Scientist: The target is a bacterial helix-turn-helix transcriptional regulator: MSLSKQQSTQLKTFGAAVRRLRNAQNLTQERLAERVQLNPRTVQKIEAGDVNILLTTVFRIQKALGCRWEDLLG

The starting antibody Fv, numbered sequentially along each chain, is: VH: QVQLVQSGSELKKPGASVKVSCKASEYKFTDRNMNWVKQAPGQGFEWMGWIVTGNGLPTYAQGFTGRFVFSLDTSVSTAYLQISSLKAEDTATYYCANLKNQALQYWGQGTTVTVSS VL: DVVMTQTPPSLPVNPGEPASISCRSSQSLLASDGNLYLHWYLQKPGQSPQLLIYKASNRASGVPDRFSGSGSGTDFTLKISWVEAEDVGVYFCSQELRDPITFGGGTKLEIK

Here is the predicted structure of the unmutated complex.
């Protein structure tokens, strides 16, 4: 399934926010993956904007990071 | 600079409870998650888990999922470790700690809990 | 869990001599970001642990340059080029790549 340029940009923006918030908490991708029940490669793809994820996965990420929704989804 | 000051050491009987405090200063409390680490006498370290200071969500290591409770009071920048139904094997020094550069950089001074009849 | 095996358990040295401590992990500590998440701590008598080396080779702030760390994958070494009296204590390696964080069994460094 192909993504529009706008959708691809949205995924990259989200991924950058996840990376920024994870680093602010001094977590490795591996430790975040454990908390959100994904493998580390999937977290790597999320942060790169290379995968479209389920809304329930977004909720798990927000809870694990303890961040505000506006910091994650902006 | 980050400071973590823990409550004083405690002598307890089996079956009692203890609540160790860890007061943070010199940084915004919700910027750093709080780890708890156990060191039994003459032994190495066991990571007990951590609590997300932004929302109070705890994660416990497998051996610490029962009688151990992490909590927070953000109004006084303090994290707590509560141990219920104390056993002799709970005799240890307990540390709170923060990460920096993905390593446990800042440690409290430790609180020794001694459980004896 | 990642098992950390640390050797030797005891290391008597004379002041001014070099010392070397080995740490081996049961799994690779090489992360997706290219860093090795192996750290070294010193616990001096009666004190809490202090970070010496993070991510295999980076000295923590205030740590003398006579301490150095190296390693790859699963094999790591802490070196002290000159042991001083204040270096006495127990040295621990740790992996902090994945949960649970795990520590080596310690190396007690003693003068004499």
């Amino acid at each position: 399934m192909s993504l529009s340029k706008q959708q691809s940009t949205q995924l990259k923006t989200f991924g950058a926010a996840v990376r920024r918030l994870r680093n602010a908490q001094n977590l490795t991708q591996e430790r975040l993956a454990e908390r959100v029940q994904l493998n580390p490669r999937t977290v790597q793809k999320i942060e790169a904007g290379d995968v479209n994820i389920l809304l329930t996965t977004v909720f798990r990420i927000q809870k694990a990071l303890g961040c505000r929704w506006e910091d994650l989804l902006g | 600079q980050v400071q973590l000051v823990q409550s004083g050491s405690e002598l307890k009987k089996p079956g009692a409870s203890v609540k160790v405090s860890c007061k943070a200063s010199e940084y915004k409390f919700t910027d750093r998650n709080m780890n708890w680490v156990k060191q039994a006498p003459g032994q190495g370290f066991e990571w007990m888990g951590w609590i997300v200071t932004g929302n109070g969500l705890p994660t416990y290591a497998q051996g610490f999922t029962g009688r151990f409770v992490f909590s927070l009071d953000t109004s006084v920048s303090t994290a707590y470790l509560q141990i219920s139904s104390l056993k002799a094997e709970d005799t240890a020094t307990y540390y709170c700690a923060n990460l920096k550069n993905q390593a446990l950089q800042y440690w409290g001074q430790g609180t020794t809990v001694t459980v004896s009849s | 869990d990642v098992v950390m095996t640390q050797t030797p358990p005891s290391l008597p040295v004379n002041p001014g001599e070099p010392a070397s401590i080995s740490c081996r992990s049961s799994q690779s500590l090489l992360a997706s970001d290219g860093n090795l998440y192996l750290h070294w701590y010193l616990q001096k008598p009666g004190q809490s642990p202090q970070l010496l080396i993070y991510k295999a080779s980076n000295r923590a702030s205030g740590v003398p340059d006579r301490f150095s760390g190296s390693g790859s994958g699963t094999d790591f070494t802490l070196k002290i080029s000159w042991v001083e009296a204040e270096d006495v204590g127990v040295y621990f390696c740790s992996q902090e790549l994945r949960d649970p964080i795990t520590f080596g069994g310690g190396t007690k460094l003693e003068i004499k």

Colleague: All structures and outcomes here are computed predictions, untested by experiment.

Scientist: What does HC W50D/V52L/L99P do?

Colleague: It is expected to enhance affinity greatly. In CDR-H2, Trp50 lies against target Leu27 and Arg35, whereas Asp50 forms salt bridges with target Arg31 and Arg35. Leu52 settles against target Ala64, which valine only grazes, and Pro99 keeps leucine's contact with target Asn26. Charge pairing is a plausible cause, though no mutation is isolated. This becomes the best design so far.

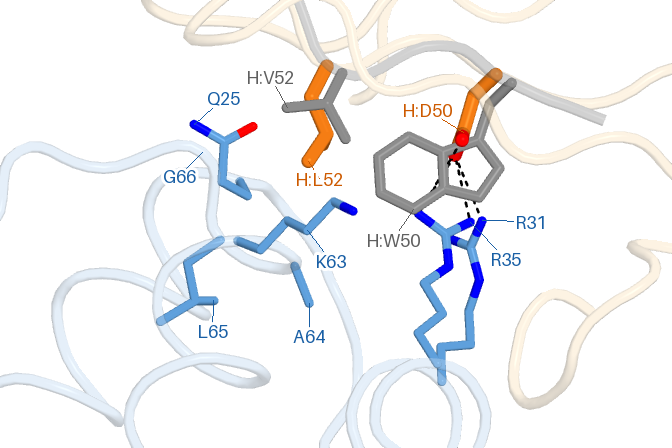
HC W50D/V52L near target Arg31, Arg35 and Ala64, with old side chains gray, new ones orange and target residues blue. Throughout, dashed lines are the polar contacts of just the one model drawn; some don't hold up in repeat predictions, and the text doesn't count them.

Scientist: Building on that, HC D31E/R32H/M34I with LC Y37S?

Colleague: Computed binding goes up, so these are kept too. The CDR-H1 mutations hardly reach the target, and LC Ser37 gives up most of tyrosine's contact with target Thr28. However, HC Asn33 gains a hydrogen bond to target Gln25, and HC Gln102 to the target's Leu27 backbone, suggesting an indirect benefit.

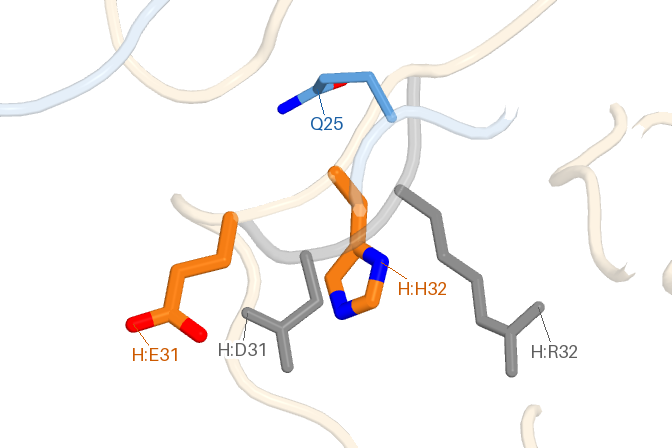
HC D31E/R32H beside target Gln25.

Scientist: And HC D50W/L52K with LC E96Q?

Colleague: That variant is predicted to bind much more weakly. Lys52 hydrogen-bonds to target Gln25 and the Ala64 backbone, while LC position 96 stays peripheral. But Trp50 forfeits the salt bridges to the target's arginines, which the new bonds apparently cannot offset.

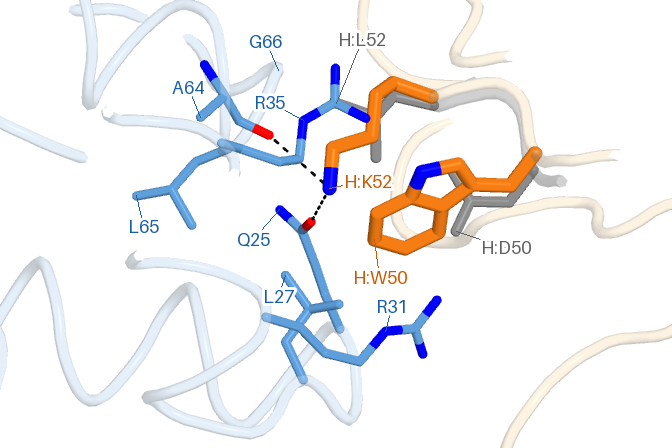
HC D50W/L52K among target Gln25, Arg31, Arg35 and Ala64.

Scientist: What about HC D50W/L52P/L57Q?

Colleague: Computed binding drops sharply. Besides the missing salt bridges, Pro52 loses leucine's fit against target Ala64 and Leu65, and Gln57 only brushes target Lys63, where leucine rests snugly. Both charge pairing and nonpolar contact suffer.

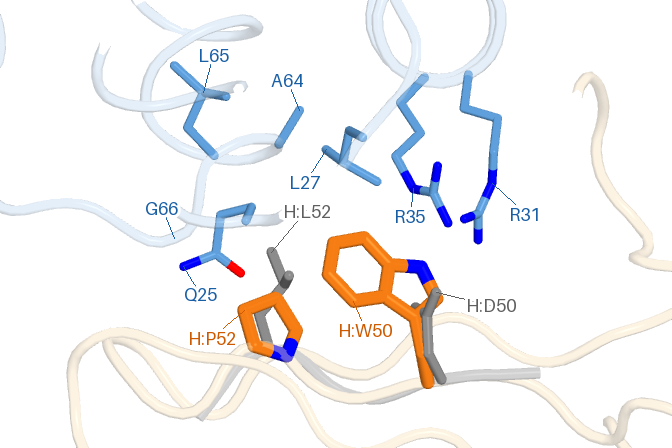
HC D50W/L52P near target Arg31, Arg35, Ala64 and Leu65.

Scientist: Suppose we restore some starting residues with HC H32R/D50W/L52V/P99L?

Colleague: This is expected to reduce affinity greatly. Leu99 contacts target Asn26 just as proline does, and position 32 remains marginal. The likelier causes are Trp50, which cannot pair with the arginines' charge, and Val52, which seems too short for target Ala64 and Leu65.

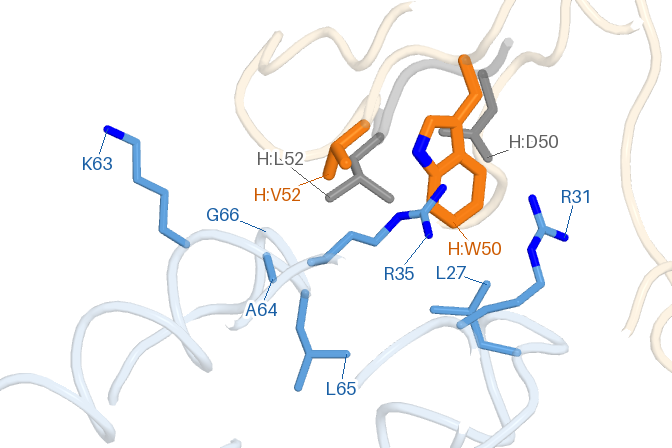
HC D50W/L52V facing target Arg31, Arg35, Ala64 and Leu65.

Scientist: How does HC K28N with LC E96Q fare?

Colleague: Predicted binding is essentially unchanged, and neither is kept. HC position 28 makes no lasting target contact, and LC position 96 only skims target Thr28 and Arg31, charged or not. So E96Q probably contributes little to the earlier loss.

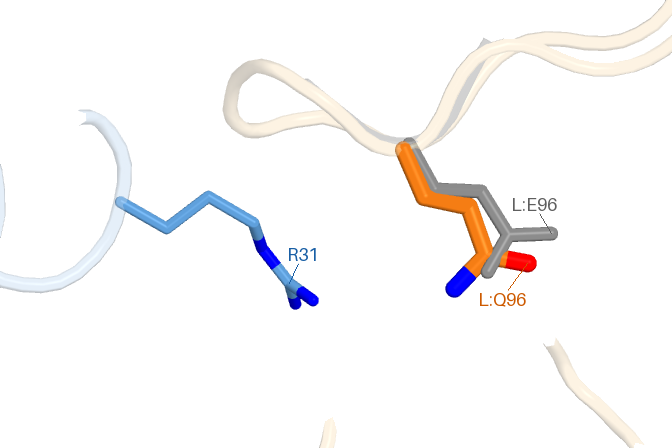
LC E96Q next to target Arg31.

Scientist: What happens with HC N35G/L57F and LC L97F/R98P?

Colleague: Computed binding falls steeply, and the complex cannot be placed reliably, so the new contacts are unknown. Beforehand, HC Leu57 meets target Lys63 and the LC Leu97 backbone hydrogen-bonds to target Thr28, while HC Asn35 and LC Arg98 are marginal. Bulky rings, glycine or proline might reshape these loops.

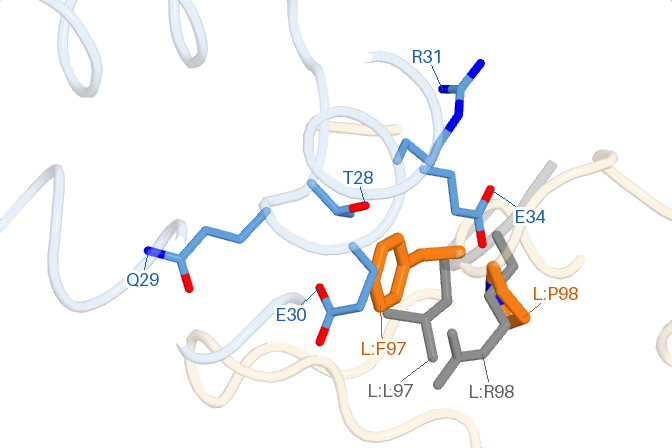
LC L97F/R98P overlaid on the earlier design's pose, near target Thr28, Glu30 and Arg31.

Scientist: And HC L52D/T59V with LC E96N/L97I?

Colleague: It is predicted to bind far more weakly. HC Val59 still touches target Arg35, LC Asn96 stays peripheral, and LC Ile97 keeps the backbone bond to target Thr28 but lies against it less. HC Asp52 largely loses target Ala64 and Leu65, and HC Gln102 lets go of target Asn26. A carboxylate probably suits that nonpolar patch poorly.

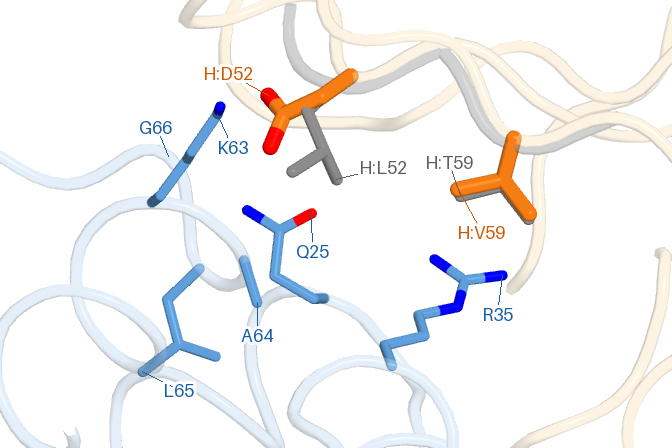
HC L52D/T59V near target Arg35, Ala64 and Leu65.

Scientist: What about HC N55R with LC R98G?

Colleague: Computed binding goes down a long way. HC Arg55 lies along target Gly66 and Cys67 but lacks asparagine's hydrogen bond to the target's Lys63 backbone. LC Gly98 remains at the margin, although its flexibility could unsettle CDR-L3. Either may be responsible.

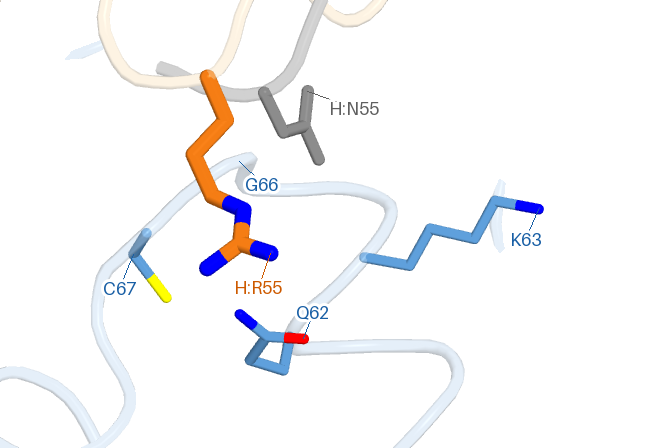
HC N55R beside target Lys63, Gly66 and Cys67.

Scientist: How about LC S37P/E96S?

Colleague: That is expected to enhance affinity, making it the best design so far. Pro37 in CDR-L1 presses against target Thr28, which serine scarcely reaches. Ser96 stays peripheral, and LC Asp99 adds contact with target Arg31. The compact ring may suit threonine's methyl group, though HC Gln102 and LC Leu97 lose some contact there.

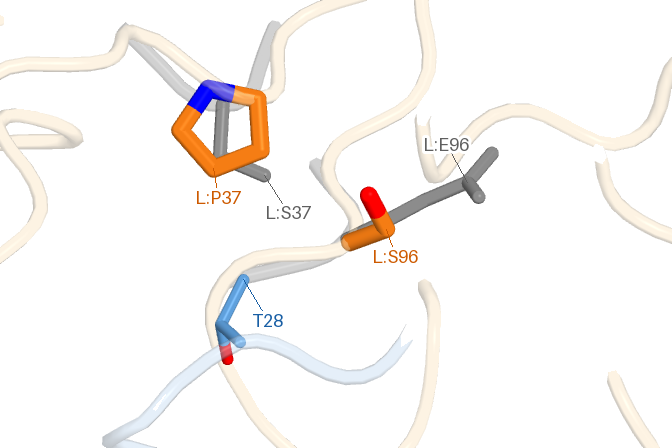
LC S37P/E96S around target Thr28.

Scientist: From there, HC T59W/N101T with LC D33S?

Colleague: Predicted binding weakens. HC Trp59 adds target Ala64 to threonine's contact with Arg35, HC Thr101 keeps the backbone bond to target Asn26, and LC position 33 still only grazes target Gln29. Neighboring LC Ser32 loses its backbone bond to target Gln44, but the contacts offer no clear explanation.

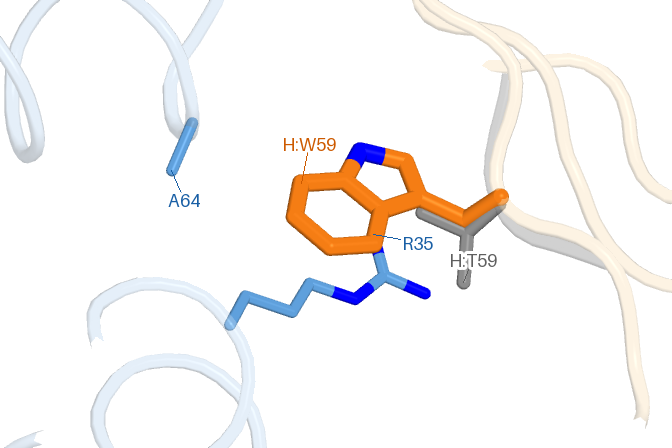
HC T59W beside target Arg35 and Ala64.

Scientist: And HC D50W/L52I with LC S96Q?

Colleague: A large reduction in affinity is expected. Trp50 again removes salt bridges, and Ile52, branched nearer the backbone than leucine, only skims target Ala64 and Leu65. LC Gln96, like serine, hardly engages the target.

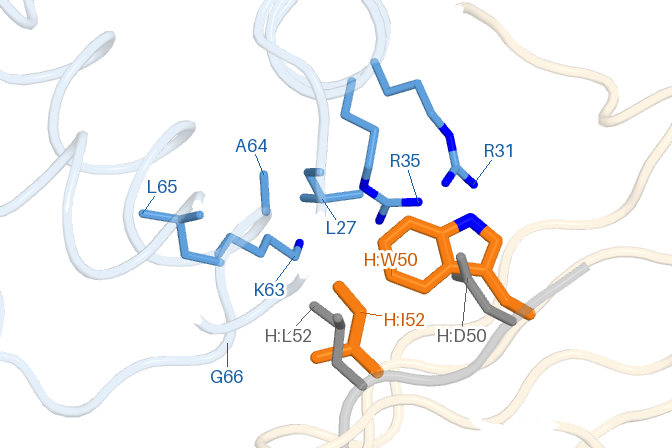
HC D50W/L52I near target Arg31, Arg35, Ala64 and Leu65.

Scientist: What does HC N55R with LC S96P/R98Q/D99L give?

Colleague: Much lower computed binding, with no trustworthy placement of the complex. The variant removes LC Asp99, which forms salt bridges with target Arg31 and Arg35, and HC Asn55, which bonds to the target's Lys63 backbone. Those losses could explain it, as could proline distorting CDR-L3.

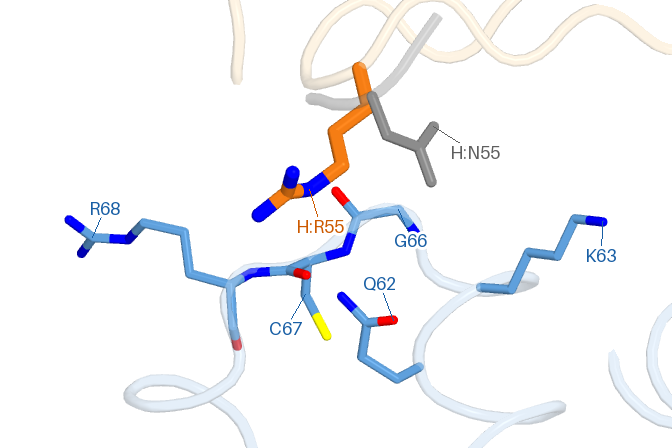
HC N55R near target Lys63, Gly66 and Cys67.

Scientist: How does HC H32Y/L52N with LC N35D/S96Q compare?

Colleague: It is predicted to bind more weakly. HC Asn52 trades nonpolar contact for hydrogen bonds to target Gln25 and the Ala64 and Leu65 backbone, while HC Gln102 loses target Asn26. The other mutated positions make little or no contact. Polar bonds may only partly replace leucine's fit.

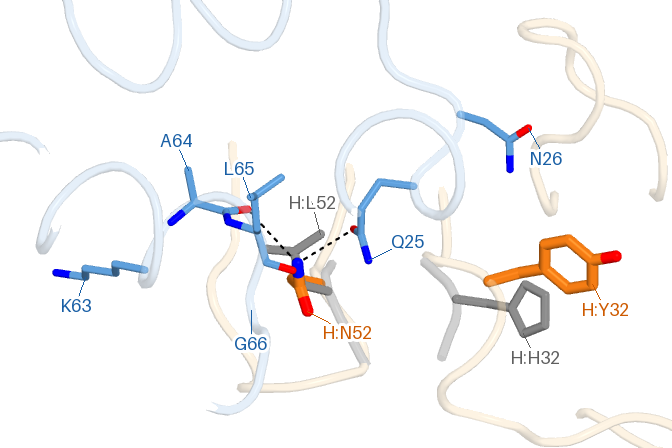
HC H32Y/L52N near target Gln25, Asn26, Ala64 and Leu65.

Scientist: And HC L52E with LC I101L?

Colleague: Computed binding goes down sharply, and the binding arrangement is too uncertain to read. HC Glu52 replaces the leucine facing target Ala64 and Leu65 with a charge, echoing Asp52. But LC Ile101 rests against target Arg31, so its change of shape may also matter.

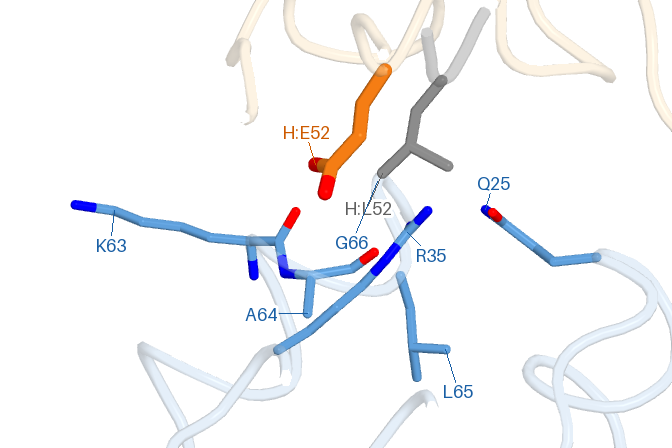
HC L52E near target Ala64 and Leu65.

Scientist: Which design comes out best overall?

Colleague: The one carrying HC D31E/R32H/M34I/W50D/V52L/L99P and LC Y37P/E96S. It is predicted to bind far more tightly than the start, with a confidently modelled interface: VH: QVQLVQSGSELKKPGASVKVSCKASEYKFTEHNINWVKQAPGQGFEWMGDILTGNGLPTYAQGFTGRFVFSLDTSVSTAYLQISSLKAEDTATYYCANPKNQALQYWGQGTTVTVSS VL: DVVMTQTPPSLPVNPGEPASISCRSSQSLLASDGNLPLHWYLQKPGQSPQLLIYKASNRASGVPDRFSGSGSGTDFTLKISWVEAEDVGVYFCSQSLRDPITFGGGTKLEIK

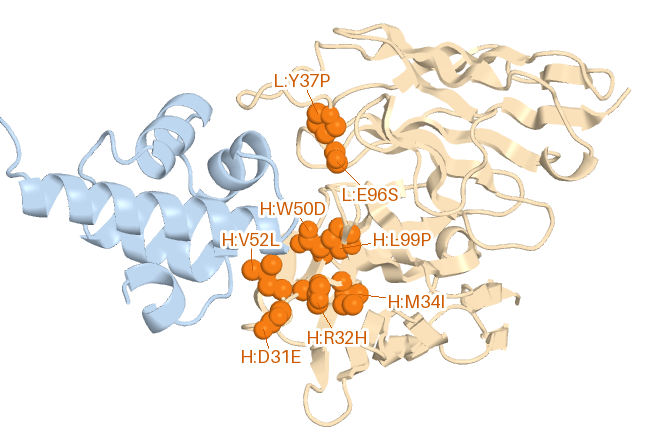
The final complex, with the target pale blue, the binder pale orange and side chains differing from the start as orange spheres.

Scientist: So what does this target want from a binder?

Colleague: The predictions favor carboxylates at HC Asp50 and LC Asp99, facing target Arg31 and Arg35. They favor nonpolar contact from HC Leu52 at target Ala64 and Leu65, HC Leu57 at target Lys63, and LC Pro37 at target Thr28. Small polar side chains supply hydrogen bonds: HC Asn33 to target Gln25, HC Asn55 to the target's Lys63 backbone, and LC Ser32 to target Gln29 and Glu30. The CDR-H3 backbone holds target Asn26.

They disfavor tryptophan at HC 50, arginine at HC 55, replacing HC Leu52, especially with an acid, and extensive changes to CDR-L3. Since mutations always come in groups, these preferences are inferred from patterns across variants.